# Nanobody designs against a Trichomonas vaginalis phytocystatin-like inhibitor

The target was the clan IH, family I25, phytocystatin-like peptidase inhibitor from Trichomonas vaginalis.

Target sequence: MSCCGGRCGCGGVKPANVDDEHVIQAFKDAVALANQKNGTNLEFVELITATQQVVSGFIFEGVVKTNDGDYKAKIWCKPGNTEKELQSFEKY

Starting nanobody (VHH), numbered sequentially along the chain: QVQLVESGGGLVRTGGSLRLSCAASGSILYNSLLKWYRQAPGLQREWIATIRTRRKNEYASSVEGRFTGSRENEETVYLYLNNLEPEDTAVYYCEVISSWDLRDYWGQGTQVTVSS

The predicted pose of the binder on its target:
């Protein structure tokens, strides 16, 4: 049963602080990975909003502003800061 | 229903001050940036301030030094407008993209009119 009584997100998804340096870095990495995958040259400008979910590591999902529009990104940060995996990257 | 509501606008003389409020229902301000915009007659809506959570707020050059934003609590953000000029006449809006659902929320605006 979910704990949607106001303090936590359903299914363990919670707000992430957009001014936390580790959260920001995850989305900078998401933009870089998207560029590699898609052959683009997007530049990270600002992390607008984000959610976090504890898994093996963290999954962050959020809206990032780039030099060419806003994108919704989902990125898995694996345990021990060893590797990040871009799960989705799409125009917002 | 989730809402953003601006208030505190009005008529003020050049050099005057106002305090605008952006009030949010629910927890949509939690961990979310709040941005202020304004739209003057005949112009496009322009960004004027970003009220951050743990970092220094950011301001457009046109208002820097005169406008100051602050978070009162998880439901209310203020924008202090000082040394107002006729060019500041506009409808002022707040915007939040919520960190709970990643949806974009806008208020309906509050009018500020600065007379000479």
């Amino acid at each position: 049963m979910s704990c949607c009584g106001g303090r936590c997100g359903c299914g363990g998804v919670k707000p992430a602080n957009v001014d936390d340096e580790h959260v920001i870095q995850a989305f900078k990495d998401a933009v870089a990975l998207a560029n590699q995958k898609n052959g683009t040259n997007l530049e990270f400008v600002e992390l607008i909003t984000a959610t976090q979910q504890v898994v093996s590591g963290f999954i962050f999902e959020g809206v990032v502003k780039t030099n060419d529009g806003d994108y919704k990104a989902k990125i898995w940060c694996k345990p021990g800061n060893t590797e990040k995996e871009l799960q989705s990257f799409e125009k917002y | 229903q989730v809402q953003l509501v601006e208030s505190g606008g009005g008529l003020v003389r050049t050099g005057g001050s106002l305090r605008l409020s952006c009030a949010a229902s629910g927890s949509i301000l939690y961990n979310s940036l709040l941005k202020w915009y304004r739209q003057a007659p005949g112009l496009q809506r322009e960004w004027i301030a970003t009220i951050r959570t743990r970092r220094k707020n950011e301001y457009a050059s046109s208002v820097e030094g005169r406008f100051t934003g602050s978070r009162e609590n998880e439901e209310t953000v203020y924008l202090y407008l000082n040394n107002l000029e006729p060019e500041d006449t506009a409808v002022y809006y707040c915007e939040v993209i919520s960190s709970w659902d990643l949806r974009d929320y806008w208020g309906q605006g509050t009018q500020v009119t600065v007379s000479s």

All structures and binding outcomes here were computed, not measured.

## Design 1: p.Ser99Ile

With the starting nanobody as the reference, isoleucine replaced CDR3 Ser99, which lay against target Pro15 and made a backbone hydrogen bond with target Thr49. The predicted effect was strongly negative. No reliable pose emerged, perhaps because a branched aliphatic side chain fitted poorly beside that bond.

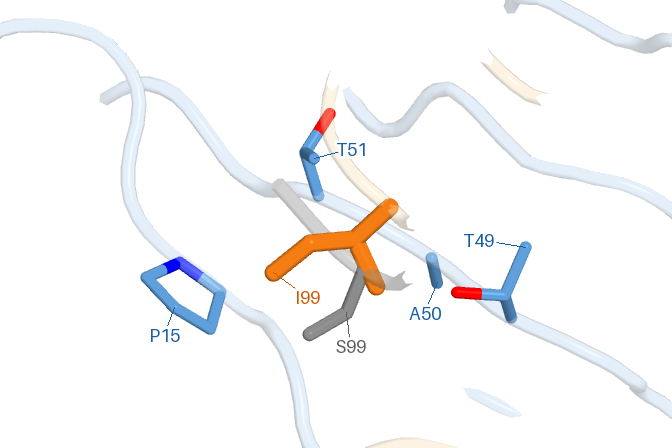
p.Ser99Ile, with the old side chain gray, the new one orange, and target Pro15, Thr49, Ala50 and Thr51 blue. Here and below, any dashes link polar atoms that lie close in one sampled model; the discussion ignores those that don't recur across predictions.

## Design 2: p.Arg54Asn/p.Ser99Gln

CDR2 Arg54 touched target Asn17, Asp19 and Asp20, forming a backbone hydrogen bond with Asp19 and a salt bridge with Asp20. It became asparagine, while Ser99, beside target Pro15 and Thr49, became glutamine. The pair had a large negative predicted effect. Without a dependable pose, neither mutation could be singled out.

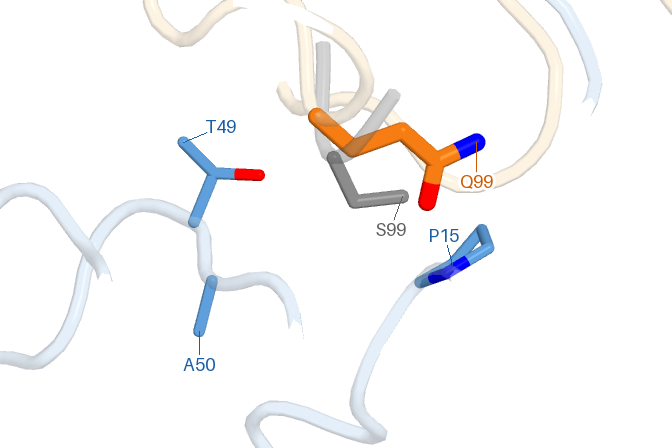
p.Ser99Gln with target Pro15, Thr49 and Ala50.

## Design 3: p.Thr53Ser/p.Ile97Thr

CDR2 Thr53 hydrogen-bonded to target Asn17 and Asp19. CDR3 Ile97 rested on target Ile48, Thr49 and Tyr92, with a backbone hydrogen bond to Thr49. Changing them to serine and threonine was predicted to be strongly negative. The complex could not be placed with confidence. A hydroxyl at position 97 may have suited its largely nonpolar surroundings poorly, though position 53 could also have contributed.

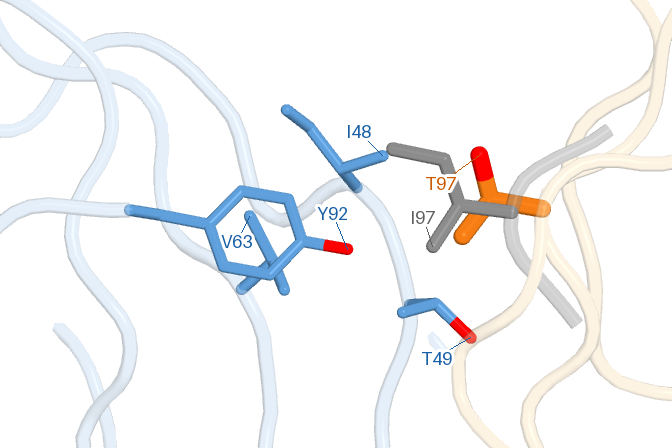
p.Ile97Thr with target Ile48, Thr49, Val63 and Tyr92.

## Design 4: p.Ile97Gln/p.Leu102Tyr

Glutamine replaced Ile97, the partner of target Ile48, Thr49 and Tyr92. Tyrosine replaced CDR3 Leu102, which covered target Thr49, Ala50, Thr51, Glu61 and Gly62 and made a backbone hydrogen bond with Tyr92. The predicted effect was sharply negative, leaving no trustworthy pose. Polarity at 97 and a rigid ring at 102 were both plausible causes.

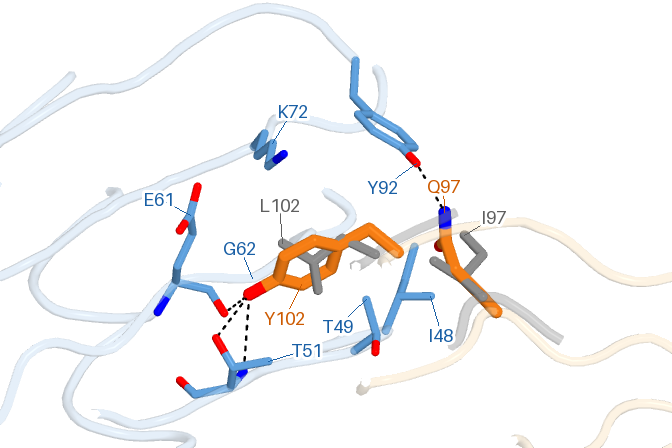
p.Ile97Gln/p.Leu102Tyr with target Ile48, Thr49, Thr51, Glu61, Gly62, Lys72 and Tyr92.

## Design 5: p.Asn31Ser/p.Arg54Glu

CDR1 Asn31 lay along target Pro15, Ala16 and Asn17, hydrogen-bonding to the last, and Arg54 paired with target Asp20. Serine and glutamate in their places gave a negative predicted effect.

Ser31 only grazed the target loop. Glu54 hydrogen-bonded to target Asn17 and kept the backbone bond with Asp19, but the salt bridge went, as did binder Ser98's bond to target Thr49. Reduced contact at 31, or an acid beside an acidic loop, may have been responsible.

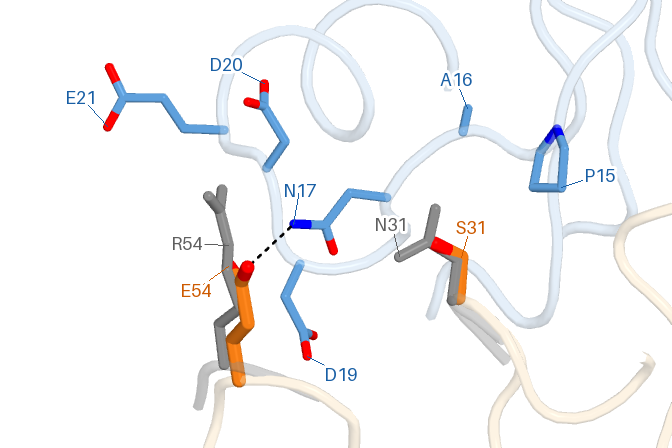
p.Asn31Ser/p.Arg54Glu with target Pro15, Ala16, Asn17, Asp19, Asp20 and Glu21.

## Design 6: p.Arg52Lys/p.Leu102Arg

CDR2 Arg52, salt-bridged to target Asp19 and Glu46, became lysine. Leu102, on the target strands around Thr51 and Gly62, became arginine. The predicted effect was about neutral, and the reference stayed.

Lys52 touched target Asp19 but lost the salt bridges. Arg102 lay on target Thr49 and Val63, close to the like charge of Lys72. New hydrogen bonds from binder Asn31 and Ser99 to the target backbone may have offset these costs.

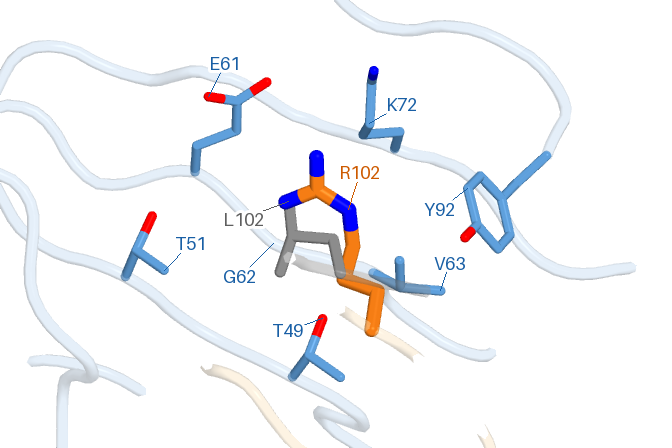
p.Leu102Arg with target Thr49, Thr51, Glu61, Gly62, Val63, Lys72 and Tyr92.

## Design 7: p.Lys35Asp/p.Arg103Val

Binder Lys35 formed a salt bridge with target Glu46 while sitting near target Lys65, and CDR3 Arg103 only brushed target Tyr92. Their replacement by aspartate and valine was negative in the prediction.

The nanobody took a different pose, with Asp35 paired to target Arg7 and Val103 just reaching target Phe58. Reversing the charge that faced Glu46 probably disfavored the original placement, although that mutation was not tested alone.

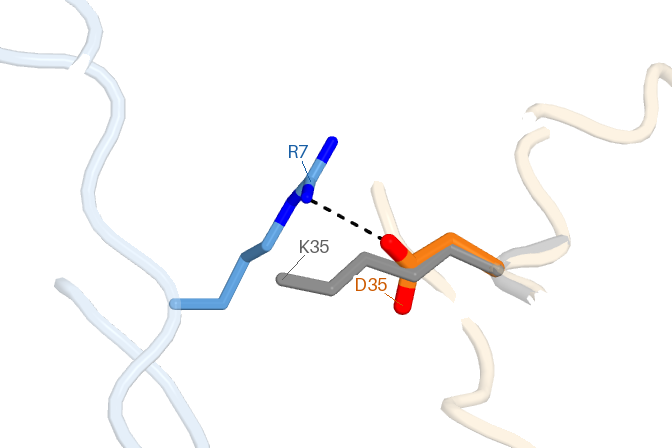
p.Lys35Asp with target Arg7, the old binder overlaid on the new pose.

## Design 8: p.Arg55Glu/p.Ser99Thr

CDR2 Arg55, resting on target Asp19, became glutamate, and Ser99, next to target Pro15 and Thr49, became threonine. A strongly negative effect was predicted. No credible pose was found. Repulsion from Asp19 or branching at position 99, as with isoleucine, could have been the cause.

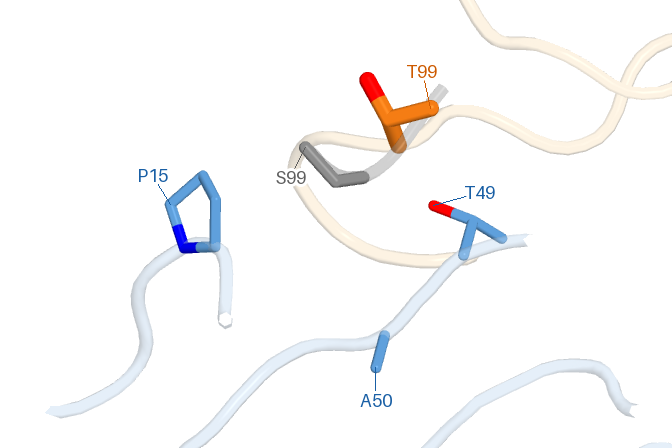
p.Ser99Thr with target Pro15, Thr49 and Ala50.

## Design 9: p.Ser32Asn/p.Arg54Thr

CDR1 Ser32 scarcely reached target Thr49, whereas Arg54 engaged target Asn17, Asp19 and Asp20. With asparagine and threonine at these positions, the predicted effect was positive, and this design became the reference.

Asn32 hydrogen-bonded to target Thr49, and Thr54 retained only the backbone bond with Asp19. Binder Asn31 moved off target Pro15 and Ala16 but gained a backbone-to-backbone bond with Val18. The new hydrogen bonds plausibly outweighed the lost Asp20 salt bridge, though credit could not be divided between the mutations.

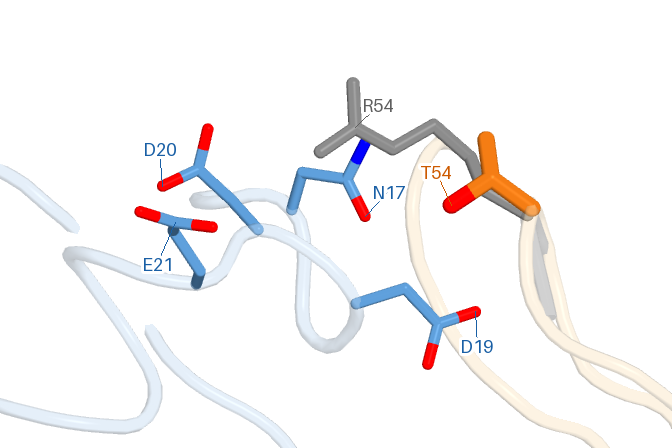
p.Arg54Thr with target Asn17, Asp19, Asp20 and Glu21.

## Design 10: p.Ile97Ala

In the new reference, Ile97 contacted target Val63 as well as Ile48, Thr49 and Tyr92. Trimming it to alanine had a large negative predicted effect. No reliable pose remained, suggesting that this patch needed more nonpolar bulk than a methyl group supplied.

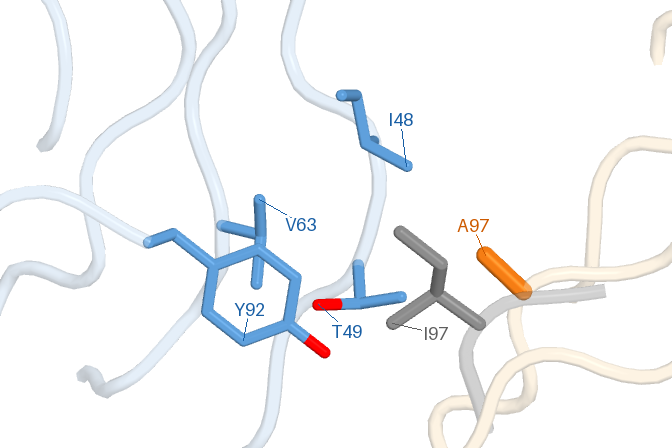
p.Ile97Ala with target Ile48, Thr49, Val63 and Tyr92.

## Design 11: p.Ser99Leu/p.Leu102Trp

Leucine replaced Ser99, still beside target Pro15 and Thr49. Tryptophan replaced Leu102, which now touched target Thr51, Glu61, Gly62 and Lys72 and kept its backbone bond with Tyr92. The prediction was heavily negative.

The pose shifted. Trp102 spread across the target strands and hydrogen-bonded to Thr51, which Leu99 also touched. However, their backbone bonds with target Tyr92 and Thr49 disappeared, along with CDR1 contacts to target Pro15, Asn17 and Val18. The added bulk may have pushed the nanobody out of register.

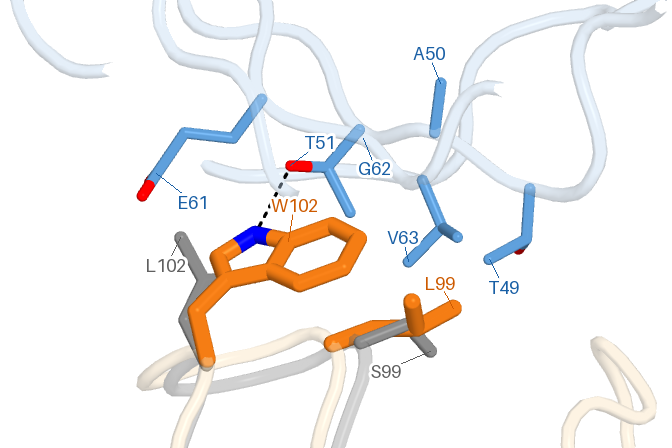
p.Ser99Leu/p.Leu102Trp with target Thr49, Ala50, Thr51, Glu61, Gly62 and Val63, the old binder overlaid on the new pose.

## Design 12: p.Arg52Gln/p.Thr54Ser

Arg52 bridged target Asp19 and Glu46, and Thr54 made a backbone bond with Asp19. For glutamine and serine in their places, the predicted effect was strongly negative.

In a shifted pose, Gln52 and Ser54 merely skimmed target Lys65 and Glu46, respectively, and CDR1 lost contacts with target Pro15, Asn17 and Val18. Since lysine had been tolerated at 52, loss of positive charge was a plausible cause, but neither substitution was isolated.

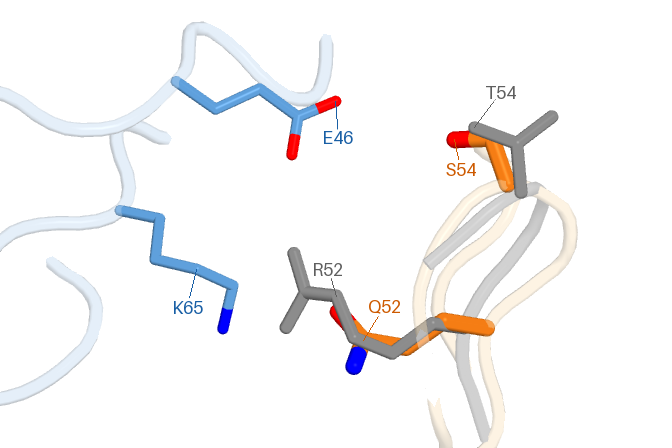
p.Arg52Gln/p.Thr54Ser with target Glu46 and Lys65, the old binder overlaid on the new pose.

## Design 13: p.Ser99His

Histidine alone replaced Ser99, which touched target Pro15 and made the backbone bond with Thr49. The predicted effect was positive, making this the reference.

His99 preserved both interactions and reached target Thr51, while binder Tyr30 gained contact with target Arg7. Size alone could not explain the gain, since isoleucine, glutamine, threonine and leucine had all appeared in poorer designs. A flat, polar ring may have fitted between Pro15 and Thr51 better than they did.

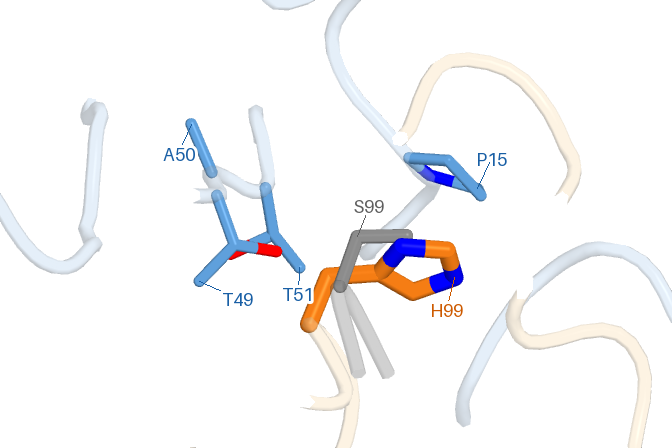
p.Ser99His with target Pro15, Thr49, Ala50 and Thr51.

## Design 14: p.Asn31Gln/p.Ile97Val

Asn31 touched target Ala16, hydrogen-bonded to Asn17 and paired backbones with Val18. Ile97 lay on target Ile48, Thr49 and Tyr92. Glutamine and valine together produced a positive predicted effect and were carried into the reference.

Gln31 kept the Asn17 contact and Val18 pairing but lost the Ala16 contact and the hydrogen bond to Asn17. Val97 stayed on target Ile48 and Thr49, backbone bond intact, but left Tyr92. These contacts did not explain the improvement, although valine retained the branched, nonpolar character of isoleucine.

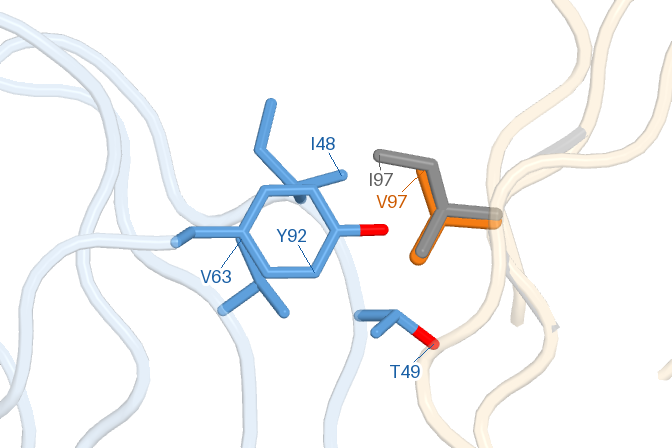
p.Ile97Val with target Ile48, Thr49, Val63 and Tyr92.

## Design 15: p.Thr50Tyr/p.Trp100His

CDR2 Thr50, in marginal contact with target Glu46, became tyrosine. CDR3 Trp100, which lay against target Arg7, Cys8, Gly9, Lys14 and Pro15, became histidine. The predicted effect was large and negative.

His100 only grazed target Val13. Tyr50 hydrogen-bonded to target Asp70, and binder Arg55 gained salt bridges with target Asp19 and Glu46, but binder Leu33 and Lys35 lost their hold on Glu46. Losing the broad indole surface, crowding near Glu46, or both could have been responsible.

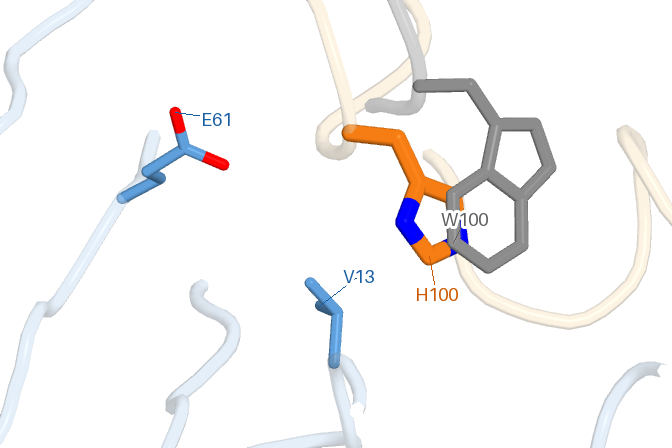
p.Trp100His with target Val13 and Glu61, the old binder overlaid on the new pose.

## Design 16: p.Leu102Met

Methionine replaced Leu102, which by now rested on target Gly62, Val63 and Lys72 and made the backbone bond with Tyr92. The predicted effect was essentially neutral, so leucine was kept.

Met102 retained those interactions and added target Glu61, while binder His99 lost target Thr51 and Trp100 lost target Lys14. A flexible side chain of similar size apparently served about equally well.

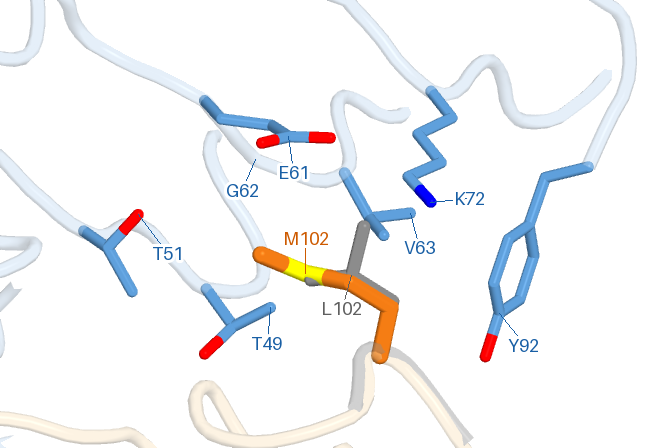
p.Leu102Met with target Thr49, Thr51, Glu61, Gly62, Val63, Lys72 and Tyr92.

## Final design: p.Asn31Gln/p.Ser32Asn/p.Arg54Thr/p.Ile97Val/p.Ser99His

Design 14 was the best overall, with a confidently modelled interface and a strongly positive predicted effect relative to the start.

Final sequence: QVQLVESGGGLVRTGGSLRLSCAASGSILYQNLLKWYRQAPGLQREWIATIRTTRKNEYASSVEGRFTGSRENEETVYLYLNNLEPEDTAVYYCEVVSHWDLRDYWGQGTQVTVSS

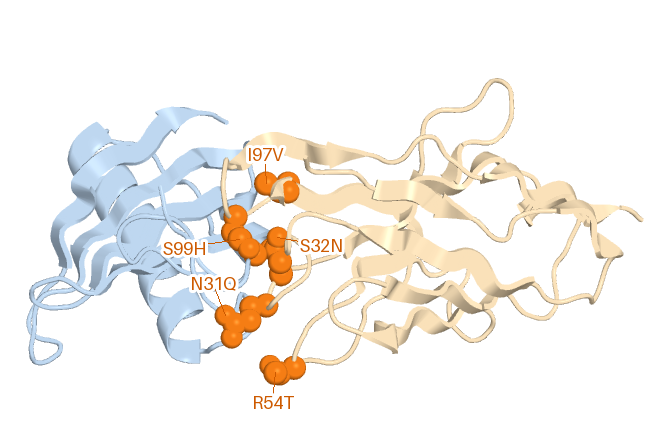
The whole final complex, with the target pale blue, the binder pale orange and side chains that differ from the start as orange spheres.

## What the predictions favored

At the target strand carrying Ile48 to Thr51, the predictions favored backbone hydrogen bonds to Thr49 from binder positions 97 and 99, supported by Asn32. Position 97 suited a branched, nonpolar valine or isoleucine, and position 99 suited histidine. Leucine or methionine at 102 covered target Gly62 and Val63.

Binder Trp100 and Tyr30 held the target's N-terminal region around Arg7 and Pro15, with framework Glu74 pairing with Arg7. Binder Gln31 and Leu33 met target Val18. Acidic target Asp19 and Glu46 were matched by positive charge at binder positions 52 and 35, while Thr53, Thr54 and Arg55 hydrogen-bonded to Asp19. The salt bridge to target Asp20 was dispensable.

The clearest changes to avoid were alanine at binder position 97 and isoleucine at 99, each tested alone. Evidence from paired mutations also argued, less firmly, against polar residues at 97, glutamine, threonine or leucine at 99, aromatic residues at 50 or 102, a smaller ring at 100, a neutral residue at 52, and acids at 35, 54 or 55.